Student: The target is competence protein ComFB from Desulfovibrio.

Target sequence: MPRLGHEGGKQEEGPMRGLKKLYEAEDLENVAEDLVFEQIDALVNDGNTKFCRCKVCLQDMAAIVLNRVPALYSCSILEKNSPGDDFSARIEEVRKRISEELPVAMDMVRRNNNH

Starting minibinder: FRPYKERFKRVMRRGLREARGRLSEEEKLRLFEFVVERQFLRMRREGFRYSDAEREEFTRELRRDFERILREQ

Backbone model:
């Protein structure tokens, strides 16, 4: 059987390649992404707001907002599920920033898309 | 579905381990529901499509995995 040299999924690499796997670990998440998608979902389900709902435009909106609000990384599923007071306050701060930035992002995408 | 099922099991085991047995049965169920919801969110963001029926069946499968994992504790 021929061996494909770029076969994905190999896990028996050296220690530095193991660290790259940690960057791909399922627990390292930027909670701000979840919060942005939460607000974009609400905007999509609001039929009164006029904007393009295609995947490209939604991703562009998300990217613009994510580049303008603080990141909030966590490696703990327990912290994300049941945040303590400090983490909860950070979540609400990011949520507020997203609400301020999302209309700006929507206008930017609206002005610059080819639709 | 299989990569997402394996990921669910890894995340669930890690979360229960991190808790060090300090979660009530109600809290374990809430954690299960949270991890399931995050799993579907990740699937959608990666472009994985599924019907409502497939979602319900996969959720039942994950609950069986969760119950099995709890017995390992």
């Amino acid at each position: 059987m021929p061996r494909l040299g770029h076969e994905g999924g190999k896990q028996e690499e050296g220690p530095m390649r193991g660290l790259k796997k940690l960057y791909e670990a399922e627990d390292l998440e930027n909670v701000a992404e979840d919060l942005v998608f939460e607000q974009i979902d609400a905007l999509v389900n609001d039929g009164n707001t006029k904007f393009c709902r295609c995947k490209v435009c939604l991703q562009d909106m998300a990217a613009i907002v994510l580049n303008r609000v603080p990141a909030l990384y966590s490696c703990s599923i327990l912290e994300k599920n049941s945040p303590g007071d400090d983490f909860s306050a950070r979540i609400e701060e990011v949520r507020k920033r997203i609400s301020e930035e999302l209309p700006v992002a929507m206008d930017m995408v609206r002005r610059n898309n080819n639709h | 579905f299989r990569p997402y099922k394996e990921r669910f099991k890894r995340v669930m085991r890690r979360g229960l381990r991190e808790a060090r047995g300090r979660l009530s049965e109600e809290e374990k169920l809430r954690l299960f529901e949270f991890v399931v919801e995050r799993q579907f969110l990740r699937m959608r963001r990666e472009g994985f499509r599924y019907s409502d029926a497939e979602r319900e069946e996969f959720t039942r499968e994950l609950r069986r995995d969760f119950e099995r994992i709890l017995r390992e504790q």

Tutor: All structures and binding outcomes here come from computed models of the complex, not from measurements.

Student: What happens with V11L, V35K, R38K and R42A? The binder's V11 and V35 rest on the target's I77, V11 also touches E26, and both arginines form salt bridges with target E29, R38 with D34 too.

Tutor: Predicted affinity is much lower, and no reliable binding pose emerges. Putting a charge beside hydrophobic I77 while removing R42's bridge may be responsible, but the changes cannot be separated.

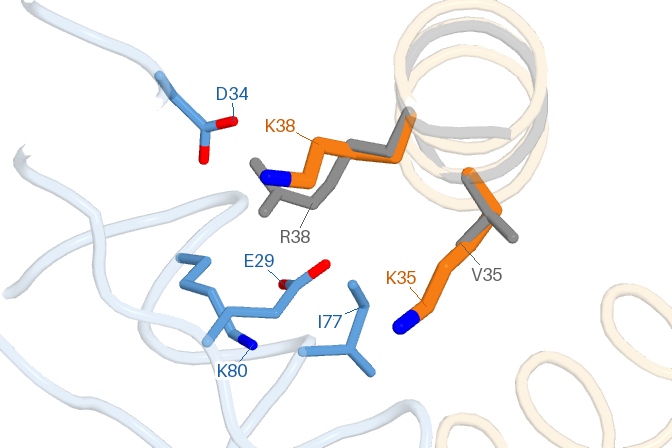
R38K and V35K are overlaid on the parent's pose near target E29, D34, I77 and K80, with old side chains gray, new ones orange and target residues blue. Each close-up shows one of several predicted models, with close polar atoms joined by dashes; the text goes by what most predictions agree on, which may be fewer bonds.

Student: And R14Q with G15V? R14 pairs with target D27, while G15 grazes target I77 and L78.

Tutor: The pair is predicted to weaken binding greatly. The binder's placement becomes uncertain. Glutamine cannot form a salt bridge, and valine may crowd a spot where glycine leaves room.

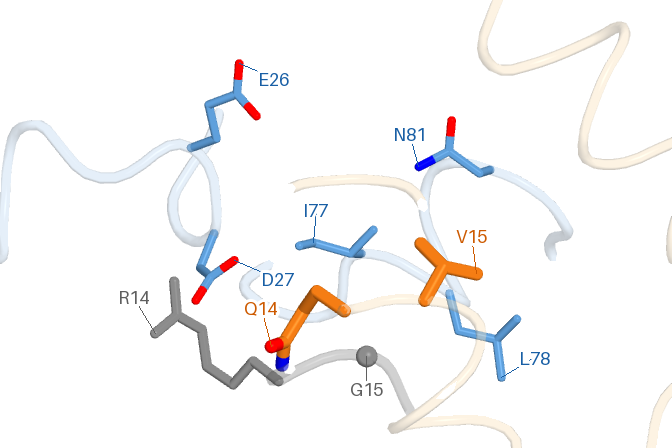
R14Q and G15V are shown with target D27, I77 and L78.

Student: How about L23V, F34I, V35K and R38Y? On the target, L23 brushes L78, F34 lies against I77, K80 and N81, V35 touches I77, and R38 bridges E29 and D34.

Tutor: This variant is predicted to impair binding severely, leaving no dependable pose. Tyrosine gives up the charge that complements two acids, and lysine again lands near I77, so either could contribute.

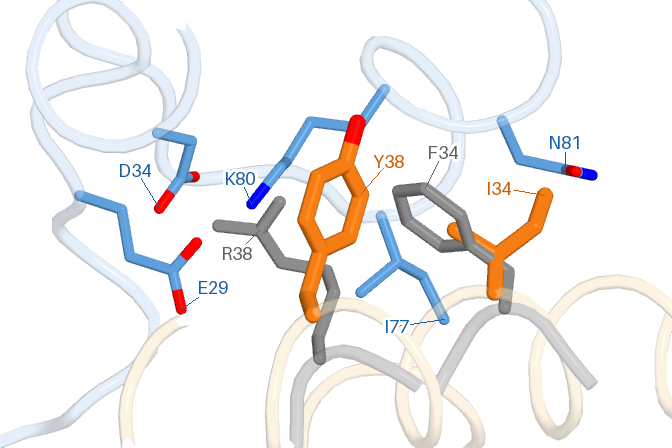
R38Y and F34I appear beside target E29, D34, I77, K80 and N81.

Student: What of G15L, L31F, L41Y and R42K? G15 and L31 face target I77 and L78, with L31 also on N81. L41 skims target D34, and R42 pairs with E29.

Tutor: Predicted affinity falls sharply. The model cannot place the binder with confidence, so crowding by the three larger side chains is only a guess.

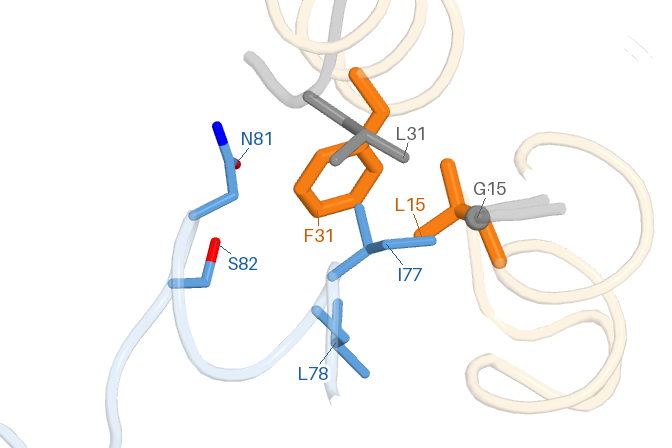
L31F and G15L are drawn with target I77, L78 and N81.

Student: Consider R7M, R14H, L23A and L31R. The arginines meet target E26 and D27, L23 lightly touches L78, and L31 sits against I77, L78 and N81.

Tutor: Binding is predicted to be far weaker, with no trustworthy arrangement of the chains. Plausibly the binder loses positive charge where the target is acidic and gains it where the target is hydrophobic.

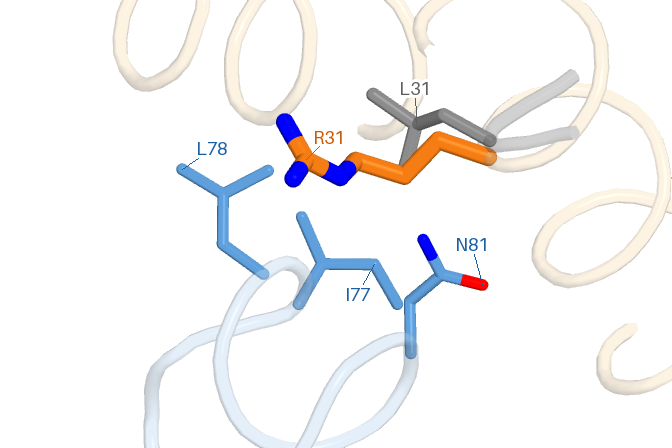
L31R is superimposed on the parent's pose beside target I77, L78 and N81.

Student: What about R7A and F34R? R7 leans on target E26, and F34 on target I77, K80 and N81.

Tutor: Predicted affinity is about the same, so the starting design remains the parent. A7 has no lasting contact, R34 keeps only N81, and binder V35 leaves I77. Meanwhile, binder R10 gains a bridge to target E24, and binder E18 a hydrogen bond to I77's backbone. These may offset the losses, and the aromatic ring at 34 seems dispensable.

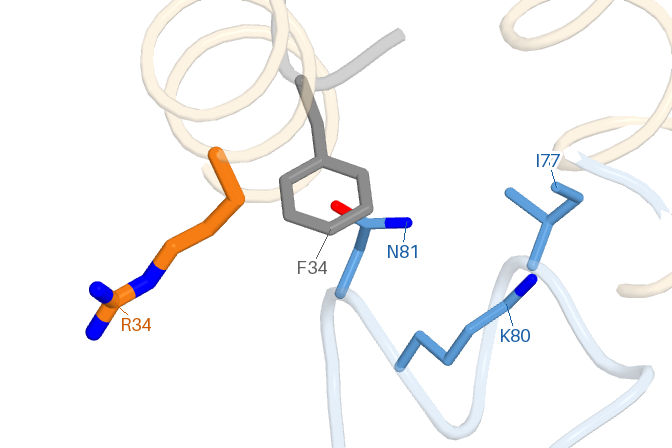
F34R is shown with target I77, K80 and N81.

Student: And A19G, E37K, R38K and E46D? A19 grazes target L78, and E37 and E46 have no stable partners. R38 bridges target E29 and D34 but lies near the positive K80.

Tutor: Together they are predicted to strengthen binding greatly, and this variant becomes the parent. K37 forms a salt bridge with target E38, while K38 keeps both bridges without the close approach to K80's charge. G19 still grazes L78, and D46 just reaches target K55 and Q59. Elsewhere, binder R7 gains a bridge to E26, though F34 and V35 come off I77. Better charge matching is the likely reason, but no change is isolated.

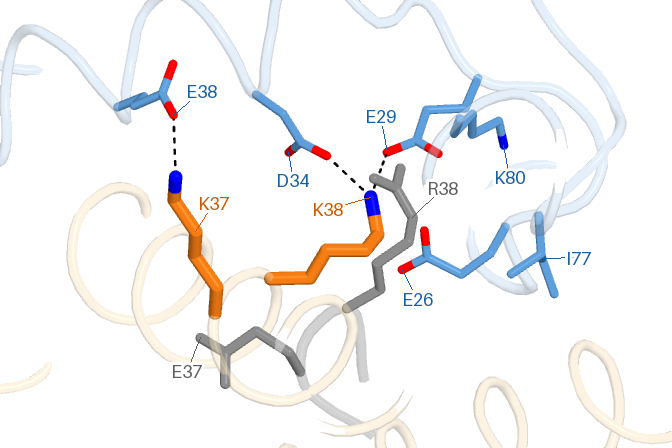
R38K and E37K appear with target E29, D34, E38 and K80.

Student: What do E18L and G19Y do? E18 hydrogen-bonds to target S76 and the backbone of I77 and L78, and G19 is in faint contact with L78.

Tutor: They are predicted to impair binding heavily. Y19 settles against L78, but L18 holds nothing steadily, and binder V11 and L31 lose their grip on I77 and L78, respectively. Added hydrophobic bulk apparently cannot replace the glutamate's hydrogen bonds.

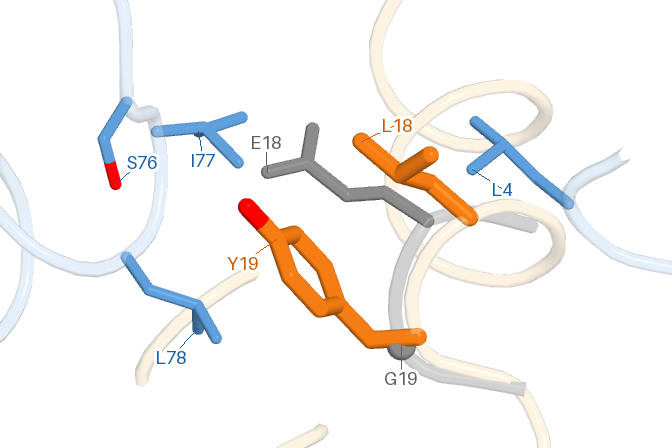
E18L and G19Y are shown near target S76, I77 and L78, with the parent laid onto the variant's pose.

Student: How do R14K and E18Q fare? R14 bridges target D27, and E18 holds the target's S76 to L78 stretch.

Tutor: Predicted affinity is lower. K14 keeps the bridge, whereas Q18 loses the hydrogen bonds and only skims I77 and L78. That points to position 18, where a carboxylate probably accepts bonds from the target's backbone better than a neutral amide does.

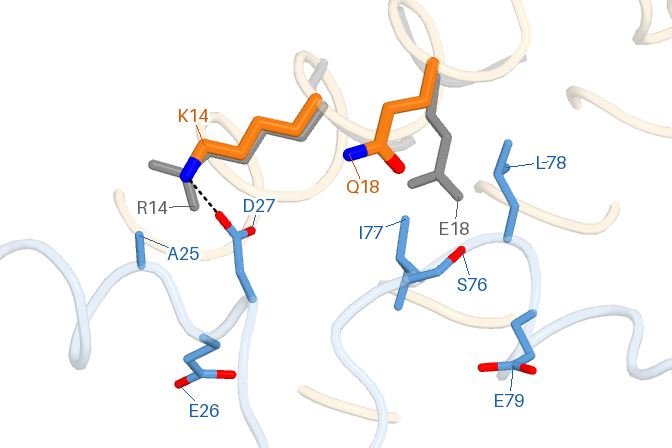
E18Q and R14K are drawn with target D27, S76, I77 and L78.

Student: Take R7L, R22A, L23T and R44K. R7 bridges target E26, loop residues R22 and L23 brush target L78, and R44 bridges target D41 while touching V44.

Tutor: A large drop in affinity is predicted. With no credible pose, contacts cannot explain it, though losing two positive charges may matter against this acidic surface.

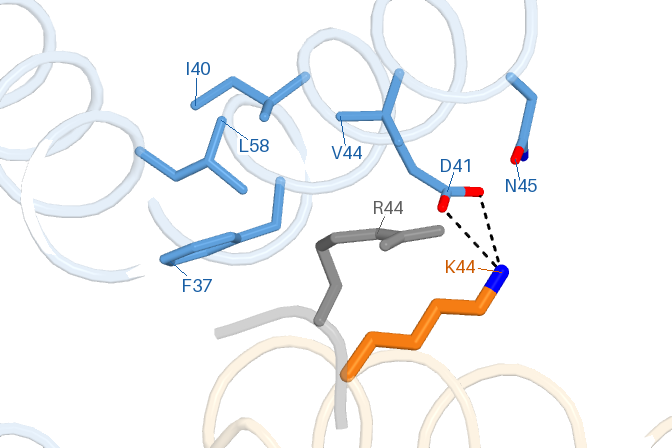
R44K appears among target F37, D41, V44 and L58.

Student: And E18F with R44K? E18 bonds to the target's S76 to L78 stretch, and R44 meets target D41 and V44.

Tutor: This pair is predicted to weaken binding substantially. F18 lies on L78 without hydrogen bonds, and K44 retains the D41 bridge but not V44. Binder F34, V35 and K38 pick up contact with I77, which seemingly fails to make up for these losses.

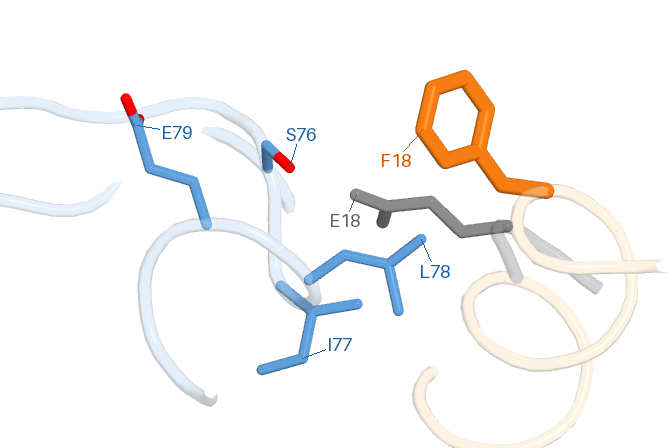
E18F is shown beside target S76, I77, L78 and E79.

Student: What about L31V, F34Y, R44S and R45Q? On the target, L31 touches L78 and N81, F34 touches K80 and N81, and R44 pairs with D41. R45 bridges E33, rests on F37 and has a backbone hydrogen bond with Q59.

Tutor: Predicted affinity is far lower, and the docking is unresolved. Neutral residues at 44 and 45 cannot keep those salt bridges, which is one plausible cause.

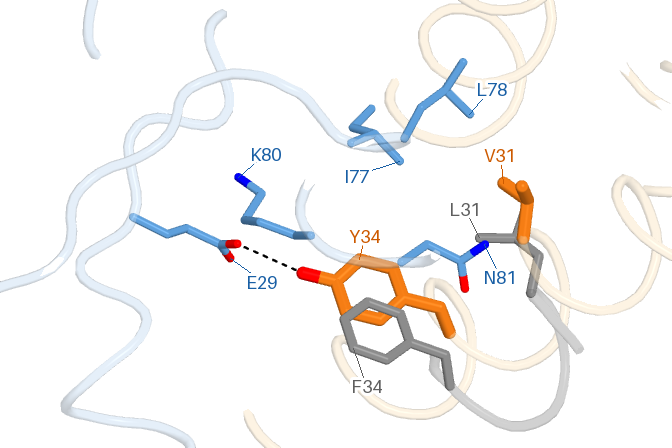
F34Y and L31V are drawn with target L78, K80 and N81.

Student: How about G15I, E18Q, L23M and R42H? G15 and L23 sit at the edge of target L78, E18 bonds to the S76 to L78 stretch, and R42 bridges target E26 and E29.

Tutor: These are predicted to impair binding greatly, with no convincing pose. Bulk at 15 may compound the loss of charge at 18 and 42.

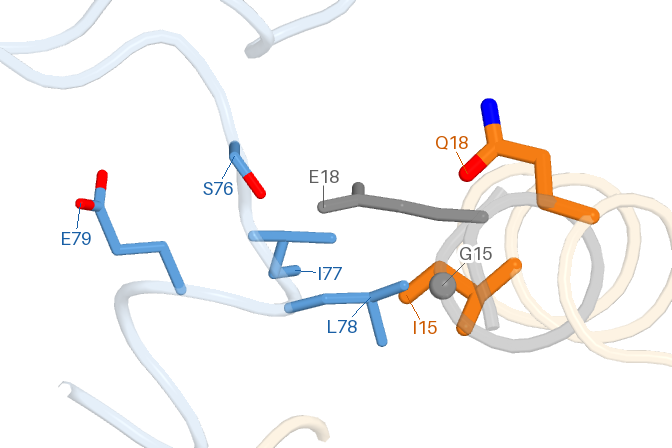
E18Q and G15I appear with target S76, I77, L78 and E79.

Student: What follows from F34S and R49F? F34 rests against target K80 and N81, while R49, in a loop, has no regular target contact.

Tutor: Predicted affinity is higher, and both changes are carried forward. S34 hydrogen-bonds to N81's side chain and backbone, and binder K38 now also presses against target D34. F49 makes no stable contact, so a small polar residue suiting N81 is the likelier explanation, although serine is not tested alone.

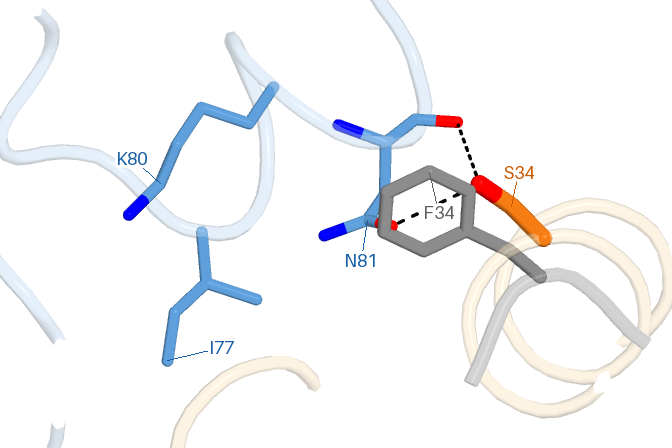
F34S is shown with target I77, K80 and N81.

Student: And F1M, R14K, E27Q and R68E? Only R14 steadily engages the target, bridging D27 and touching I77.

Tutor: The variant is predicted to improve binding and becomes the parent. K14 bridges target E24, E26 and D27, while the other new residues remain without steady partners. Lysine's fit in this acidic loop may help, and it suggests that E18Q drove the earlier loss alongside R14K. Indirect effects of the other changes remain possible.

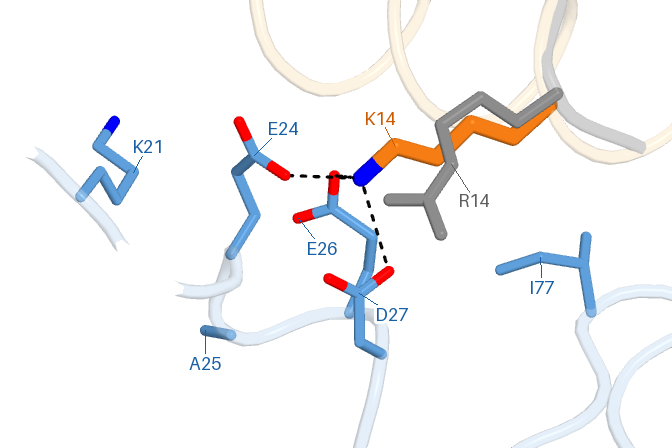
R14K is drawn with target E24, E26, D27 and I77.

Student: What of R7K, L31M, V35Y and K38M? In this parent, R7 bridges target E29, L31 touches L78 and N81, and V35 grazes N81. K38 bridges target D34 and hydrogen-bonds to N81 and K80's backbone.

Tutor: They are predicted to weaken binding. M38 still touches D34 but loses the polar bonds, K7 only brushes target A25 and E26, and M31 keeps just L78. Y35 gains a backbone hydrogen bond with N81, while binder K14 loses target E24. The lost salt bridges probably outweigh that gain.

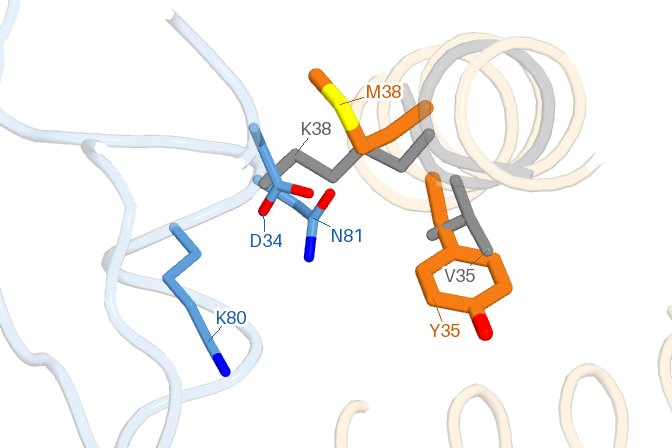
K38M and V35Y appear beside target D34, K80 and N81.

Student: Which design is best overall?

Tutor: It is the one carrying F1M, R14K, A19G, E27Q, F34S, E37K, R38K, E46D, R49F and R68E. Its interface is modelled with confidence, and its predicted affinity is much higher than the starting design's.

Final sequence: MRPYKERFKRVMRKGLREGRGRLSEEQKLRLFESVVKKQFLRMRRDGFFYSDAEREEFTRELRRDFEEILREQ

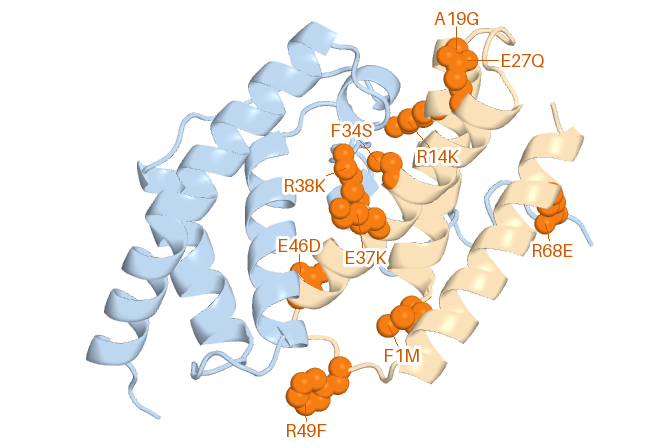
The final complex shows the target in pale blue and the binder in pale orange, with side chains that differ from the start as orange spheres.

Student: So what does this target want from a binder?

Tutor: The predictions favor positive side chains facing its acids. On the binder's first helix, R7, R10 and K14 meet the target loop bearing E24, E26, D27 and E29. On the second, K37, K38, R42, R44 and R45 pair with target E38, D34, E29, D41 and E33, respectively.

They also favor aliphatic residues at binder 11, 23 and 31 around target I77 and L78, and leucine at 41 against target F37. Glutamate at 18 supplies hydrogen bonds to the target's S76 to L78 stretch, and serine at 34 does so to N81.

The predictions argue against replacing binder E18, enlarging G15, putting positive charge at 31 or 35, or neutralizing the second helix's basic contacts. Since every variant combines changes, these are patterns rather than proven effects of single residues.